# Mutating a minibinder against a Mesorhizobium DsbA family protein

The target is a DsbA family protein from Mesorhizobium: MVDRQAKVERRIRQRPPSPIAGNPQGDAVLVIFNHYHTCPHCRLANLNYQKAFKNDPNLKLVIKQFPVLGPDSQFPAFAALASRKQGKYDEFRRALMTFPSRINEISLMIAARVGLDVEQLKRDMQHPAIADEFARTRALAKGLHILGTPALLVGDIVIADLVDMASLQRLLADARSKRAGSRAGQHL

The starting minibinder is: SPFREARKGWTEADLRRIAELLRKEFKPNADDAAARADNIRKLMLYMKGFGADLTPEQARAILEQ

All structures and outcomes here are computed predictions, and none has been confirmed by experiment.

## Round 1: W10F

Binder Trp10 sits in the loop before helix 1 and rests on the target's Phe99, Met109, Ile110 and Arg113. Carrying W10F, the binder is predicted to bind less well than its parent, the best design so far, which here is the starting sequence.

Phe10 still reaches Met109 and Arg113 but no longer meets Phe99 or Ile110. A single ring is probably too small to span the greasy patch that tryptophan's fused rings cover, so Trp10 stays.

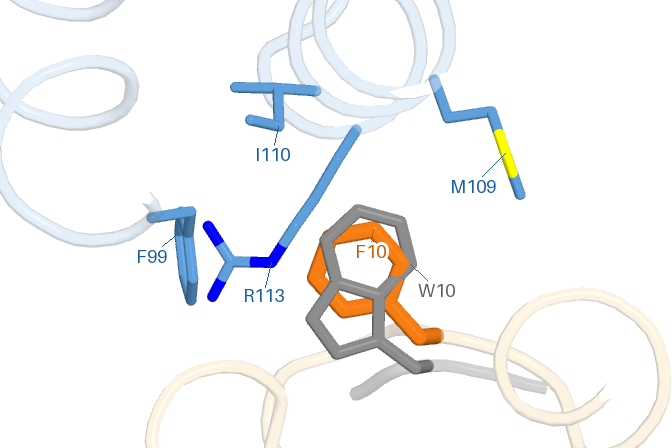
W10F beside target Phe99, Met109, Ile110 and Arg113, with the old side chain gray, the new one orange and the target's residues blue. Dashes in these pictures mark polar contacts in a single prediction; only those that persist from model to model count as bonds in the text.

## Round 2: K8I

Binder Lys8, in the same loop, lies against target Phe99 and makes a backbone hydrogen bond to Arg113. Against the target, the K8I form is predicted to perform better than the parent.

Ile8 gives up that hydrogen bond but packs against Phe99, Ile110 and Arg113. A branched hydrocarbon likely suits this patch better than a lysine, whose positive charge would also be unwelcome near an arginine. The pose shifts too, and binder Pro2 now settles on target Ala21 and Leu61, with a backbone hydrogen bond to Arg93. The benefit may therefore come partly from the binder's N-terminal end. K8I is carried forward as the new parent.

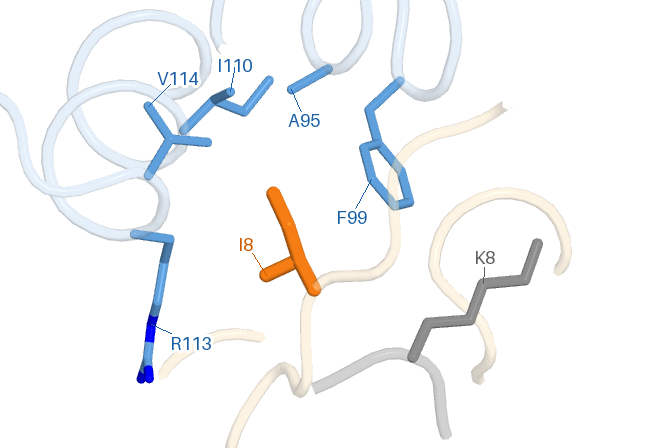
K8I with target Ala95, Phe99, Ile110, Arg113 and Val114, the old binder laid onto the new pose.

## Round 3: R17H+Y46D+A52V

Arg17, on binder helix 1, forms a salt bridge with target Glu105 and leans on Met109. Tyr46 in helix 2 and Ala52 in a loop have no lasting contact with the target in this parent. Modelled engagement of the target wanes with these mutations.

His17 still touches Glu105 and Met109, but a hydrogen bond replaces the salt bridge. Asp46 and Val52 make no stable contact, and Pro2 loses its hold on Ala21, Leu61 and Arg93. Trading a charged arginine for a mostly neutral histidine is a plausible cause, though the round cannot separate the mutations.

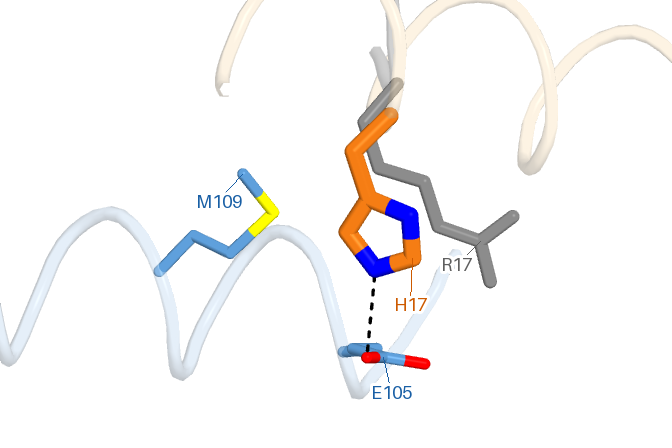
R17H with target Glu105 and Met109.

## Round 4: E5D+L21M+E25S

Binder Glu5, in the N-terminal loop, pairs with target Arg43 and lies on Thr98. On helix 1, Leu21 packs against target Ile103, Glu105 and Ile106, while Glu25 pairs with Arg102 and touches Ile103. With E5D+L21M+E25S, predicted binding falls far below the parent's.

Met21 keeps the leucine's partners, but Asp5 loses its grip and Ser25 only grazes Ile103. Pro2 also lets go, and a new backbone hydrogen bond from binder Gly9 to target Arg113 does not compensate. Aspartate has glutamate's charge on a shorter arm, so lost reach at position 5 may be part of the cost.

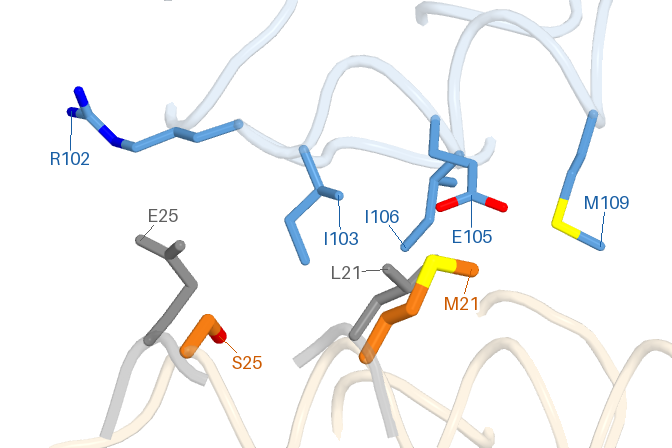
L21M and E25S with target Arg102, Ile103, Glu105, Ile106 and Met109.

## Round 5: R4D+G49D+F50L

The binder's loop residue Arg4 makes a backbone hydrogen bond to target Arg94, despite their like charges. In helix 2, Gly49 brushes target Phe99, and Phe50 rests on Phe99 and Ile106. This form is expected to perform far worse than the parent.

The binder adopts a different pose. Asp4 has no regular partner, and Leu50 lies on target Val31 and Leu140. Asp49 makes backbone hydrogen bonds to Ser18 and Lys64 and a salt bridge to Arg136, but sits near the like-charged Glu133. Placing a charge beside Phe99 while shrinking the ring that covers it may have spoiled the original fit.

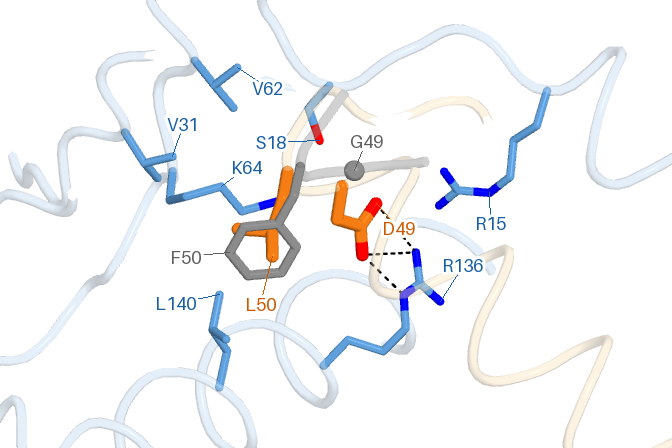
F50L and G49D with target residues including Ser18, Val31, Lys64, Arg136 and Leu140, the old binder laid onto the new pose.

## Round 6: P2L+W10Y+F50W

Binder Pro2 lies on target Ala21, Phe53 and Leu61 and bonds through its backbone to Arg93. Trp10 covers Phe99, Met109, Ile110 and Arg113, and Phe50 meets Phe99 and Ile106. Predicted engagement drops sharply for this variant.

No reliable pose emerges, so there are no new contacts to interpret. The replacements are all largely hydrophobic, which suggests that shape matters as well as greasiness, but no single one can be blamed.

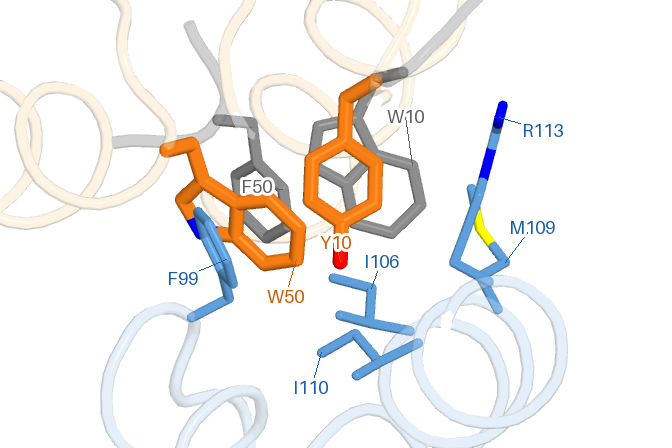
W10Y and F50W with target Phe99, Ile106, Met109, Ile110 and Arg113.

## Round 7: W10V

This mutation puts a small, branched side chain where binder Trp10 spans target Phe99, Met109, Ile110 and Arg113. Carrying W10V, the binder is severely impaired in predicted binding.

Again the complex cannot be placed with confidence, and here one mutation is enough. Phenylalanine costs something at this position and valine costs much more, so the broad face of tryptophan appears to anchor the interface.

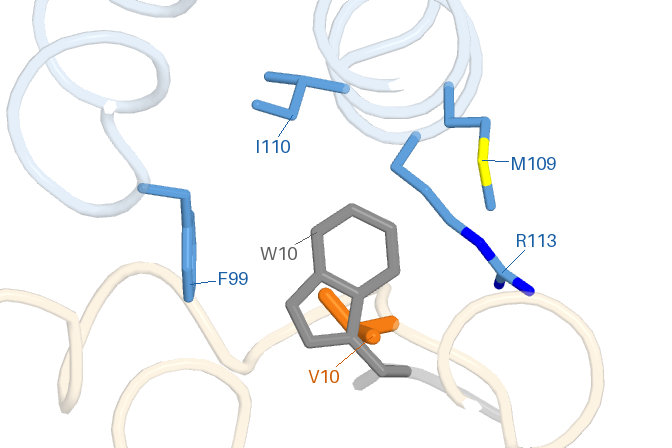
W10V with target Phe99, Met109, Ile110 and Arg113, the variant laid onto the earlier design's pose.

## Round 8: R17K

Binder Arg17 reaches from helix 1 to pair with target Glu105 and lie along Met109. In the prediction, the R17K form performs on a par with the parent.

Lys17 keeps both the salt bridge and the packing. A positive charge on a long, flexible stem seems sufficient here, which fits the suspicion about histidine in round 3. With nothing gained, the parent keeps Arg17.

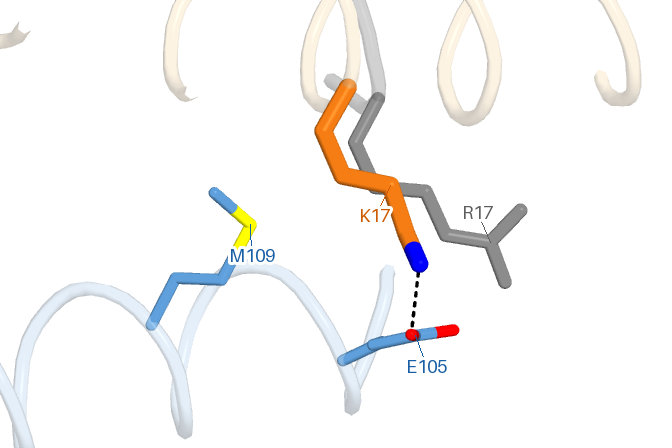
R17K with target Glu105 and Met109.

## Round 9: A6D+L21T+E25S

Binder Ala6, in the N-terminal loop, sits on target Ala95 and makes a backbone hydrogen bond to Thr98. Leu21 contacts Ile103, Glu105 and Ile106, and Glu25 contacts Arg102 and Ile103. Computed engagement is much weaker than the parent's.

Asp6 only skims Thr98 and Phe99, and neighbouring Glu5 loses Arg43 and Thr98, although Gly9 gains a backbone bond to Arg113. Thr21 keeps the leucine's partners, while Ser25 retains only Ile103. A carboxylate may fit poorly where alanine lay so close to the target, and threonine offers less nonpolar surface than leucine. Either could contribute.

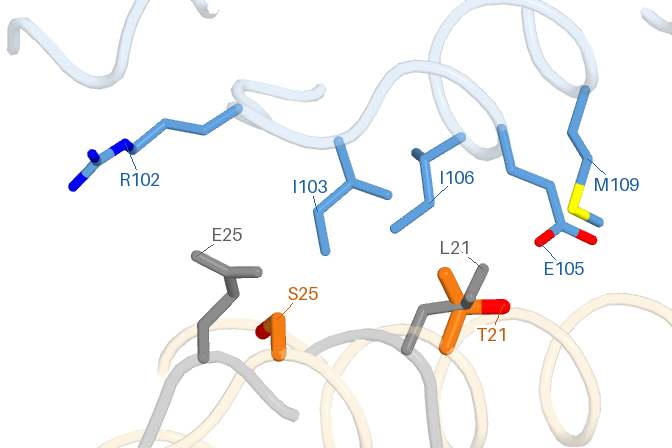
L21T and E25S with target Arg102, Ile103, Glu105, Ile106 and Met109.

## Round 10: M44R

Met44 lies in binder helix 2 and has no persistent contact with the target. With M44R, predicted binding is essentially unchanged.

Arg44 also stays clear of the target, which probably explains why such a large chemical change matters so little. The parent keeps Met44.

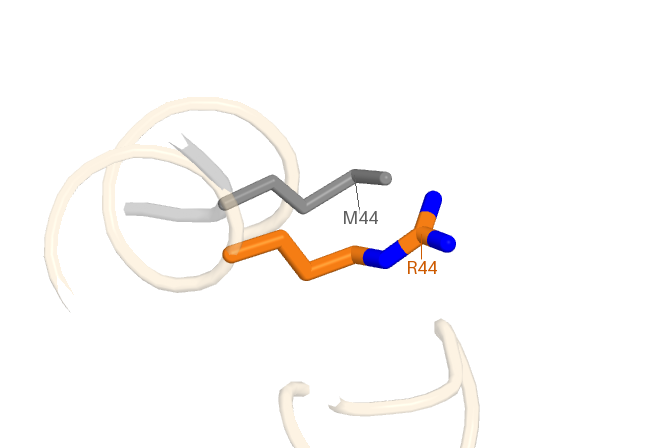
M44R, with no target residue near enough to be drawn.

## Round 11: P2A+R4K+L22Q

Binder Pro2 touches target Ala21, Phe53, Leu61 and Arg93, and Arg4 bonds through its backbone to Arg94. Leu22, on helix 1, packs against target Ile103 and Ile106. The P2A+R4K+L22Q form is predicted to perform worse than the parent.

Ala2 and Lys4 make no lasting contact, and binder Phe3, between them, comes away from target Ile32, Asn46 and Tyr49. Gln22 only brushes Ser101 and Ile103. Proline's rigidity may help position the N-terminal end, and a polar amide is a poor match for isoleucines, so the loss could arise at either site.

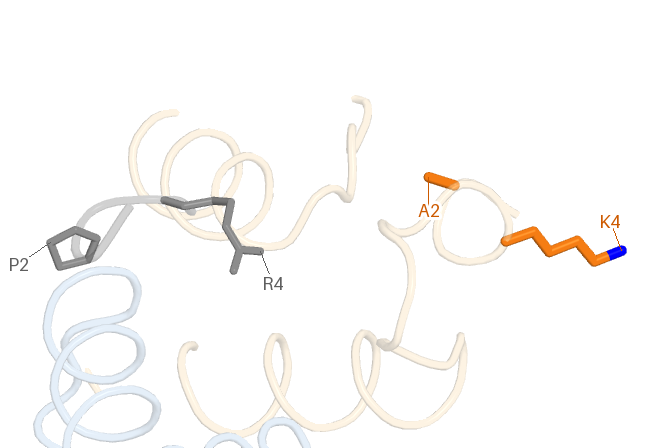
P2A and R4K, the old binder laid onto the new pose, with no target residue near enough to be drawn.

## Round 12: R4Y+E5M+L21E

In the parent, Arg4 bonds to target Arg94, Glu5 holds Arg43 and Thr98, and Leu21 lies against Ile103, Glu105 and Ile106. This variant's modelled engagement falls steeply.

It yields no dependable pose, so any explanation rests on chemistry alone. Glu21 would put a negative charge against isoleucines and next to the target's own Glu105, while Met5 cannot form a salt bridge. Their separate costs, and that of Tyr4, are unknown.

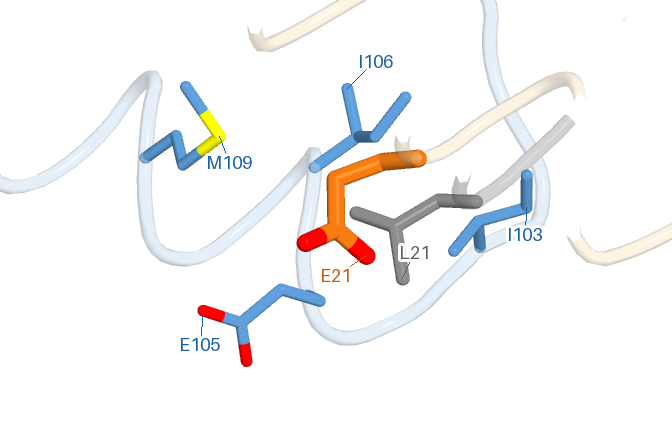
L21E with target Ile103, Glu105, Ile106 and Met109.

## Round 13: R4Y+E5W+I18V

Binder Arg4 and Glu5 tie the N-terminal loop to target Arg94, Arg43 and Thr98, while Ile18 on helix 1 rests on Ile106 and Met109. Carrying these mutations, the binder is expected to bind far less well than the parent.

The pose shifts, neither Tyr4 nor Trp5 finds a stable partner, and Pro2 is dislodged. Val18 keeps the isoleucine's contacts. This points toward the loop as the source of the loss, although the smaller valine is not tested alone.

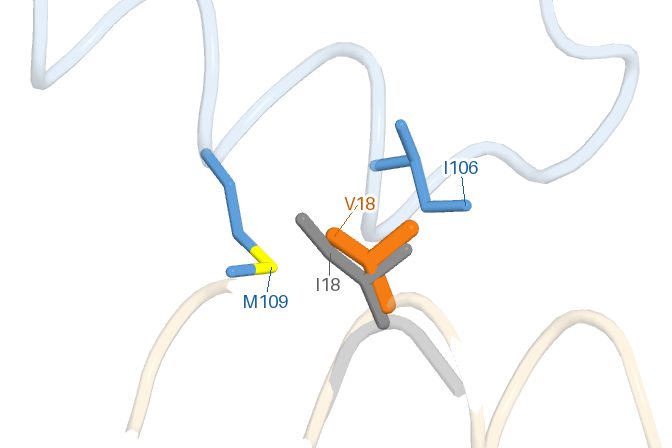
I18V with target Ile106 and Met109.

## Round 14: E5I

Here binder Glu5, with its salt bridge to target Arg43 and its packing on Thr98, is changed by itself. The E5I form performs far worse than the parent in the prediction.

Ile5 merely grazes Arg94. Pro2 again leaves Ala21, Leu61 and Arg93, while Gly9 picks up the backbone bond to Arg113. Together with the aspartate, methionine and tryptophan variants, this suggests that glutamate's combination of length and charge helps seat the loop.

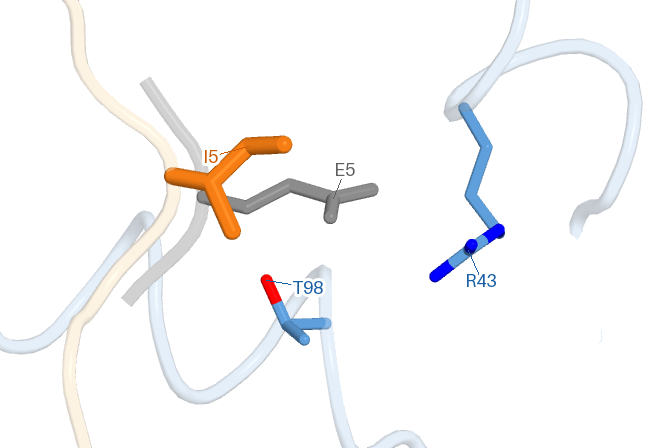
E5I with target Arg43 and Thr98.

## Round 15: E25I

Binder Glu25, on helix 1, forms a salt bridge with target Arg102 and packs on Ile103. Predicted engagement stays about the same with E25I.

Ile25 keeps the packing and loses the salt bridge. Either that pairing is worth little or the more hydrophobic side chain makes up for it. This also cautions against blaming the same lost bridge for rounds 4 and 9. The parent keeps Glu25.

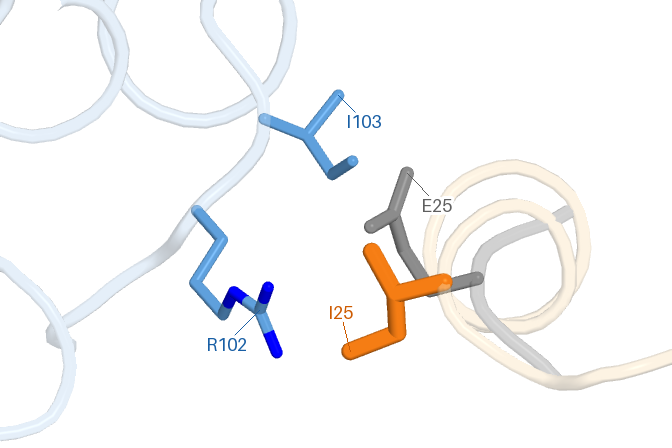
E25I with target Arg102 and Ile103.

## Round 16: L22F

Binder Leu22 fits against target Ile103 and Ile106. Carrying L22F, the binder is predicted to bind more weakly than the parent.

Phe22 loses Ile106 and hardly reaches Ile103. Farther off, Pro2 loses Leu61 and Phe3 loses Ile32 and Asn46, while Gly9 bonds to Arg113. The flat, bulky ring probably cannot nestle where leucine does, and the misfit may carry through to the N-terminal end.

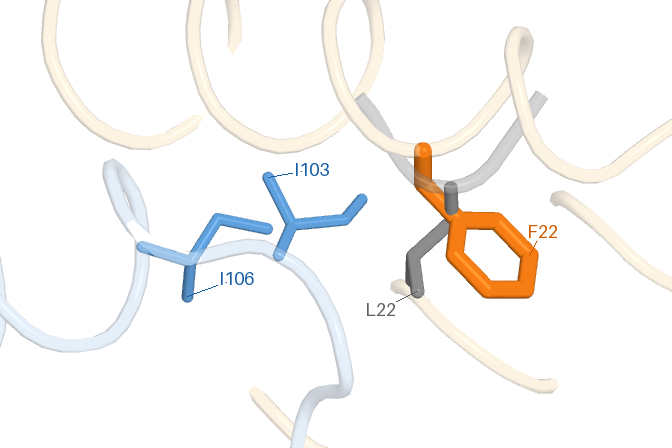
L22F with target Ile103 and Ile106.

## Round 17: E20D+K24Q+Y46D

Glu20 and Lys24 sit on binder helix 1 and Tyr46 on helix 2, and none is in regular contact with the target. This form is predicted to perform better than the parent, and its mutations are carried forward.

Asp20, Gln24 and Asp46 make no stable contact either, so contacts do not explain the gain. The binder becomes more negative, which might suit the arginines around the site, but that is conjecture. No mutation can be credited alone, and Y46D also appears in round 3, where the design fares worse.

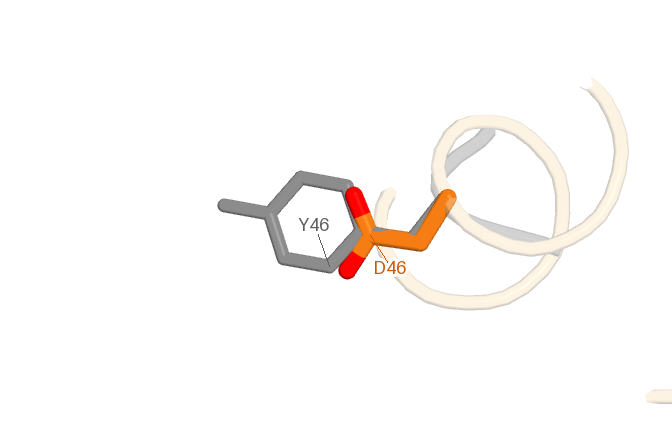
Y46D, with no target residue near enough to be drawn.

## The resulting design

The best design carries K8I+E20D+K24Q+Y46D. It is predicted to bind far better than the starting minibinder, with a confidently modelled interface.

Its sequence is: SPFREARIGWTEADLRRIADLLRQEFKPNADDAAARADNIRKLMLDMKGFGADLTPEQARAILEQ

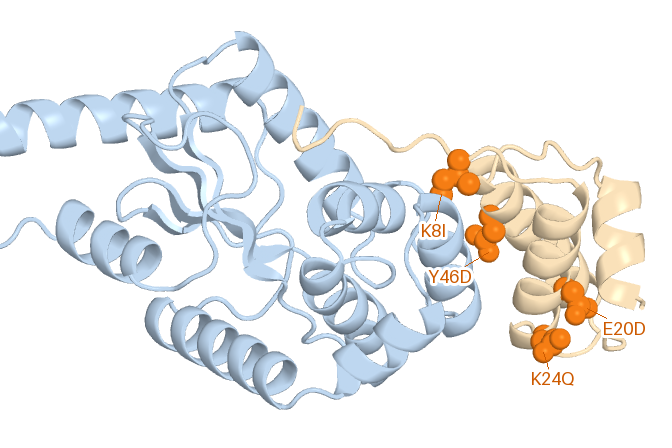
The whole final complex, with the target pale blue, the binder pale orange and the side chains that differ from the start as orange spheres.

## What this target wants from a binder

The predictions favor close hydrophobic cover of target Phe99, Ile103, Ile106, Met109 and Ile110. On the binder, that means a large tryptophan at position 10, a branched nonpolar residue at 8 and leucine at 22. Ile18, Leu21 and Phe50 complete this surface and look worth keeping, though they are changed only alongside other residues.

They also favor a well-seated N-terminal loop. Binder Pro2 and Phe3 lie against target Phe53, Leu61 and their neighbours, and Arg4 and a small Ala6 supply backbone hydrogen bonds to Arg94 and Thr98. Glutamate is preferred at position 5, although the final model shows it packing on Thr98 without the Arg43 salt bridge.

At the edge of the hydrophobic patch, binder position 17 suits arginine or lysine opposite target Glu105, and Asp14 pairs with target Arg113 in the final model. Position 25 accepts glutamate or isoleucine, and position 44 tolerates arginine.

The predictions argue against shrinking Trp10, replacing Glu5 or putting an aromatic ring at 22. On weaker evidence from combined mutations, they also disfavor acidic residues at 6, 21 and 49, and changes that loosen Pro2 and Phe3.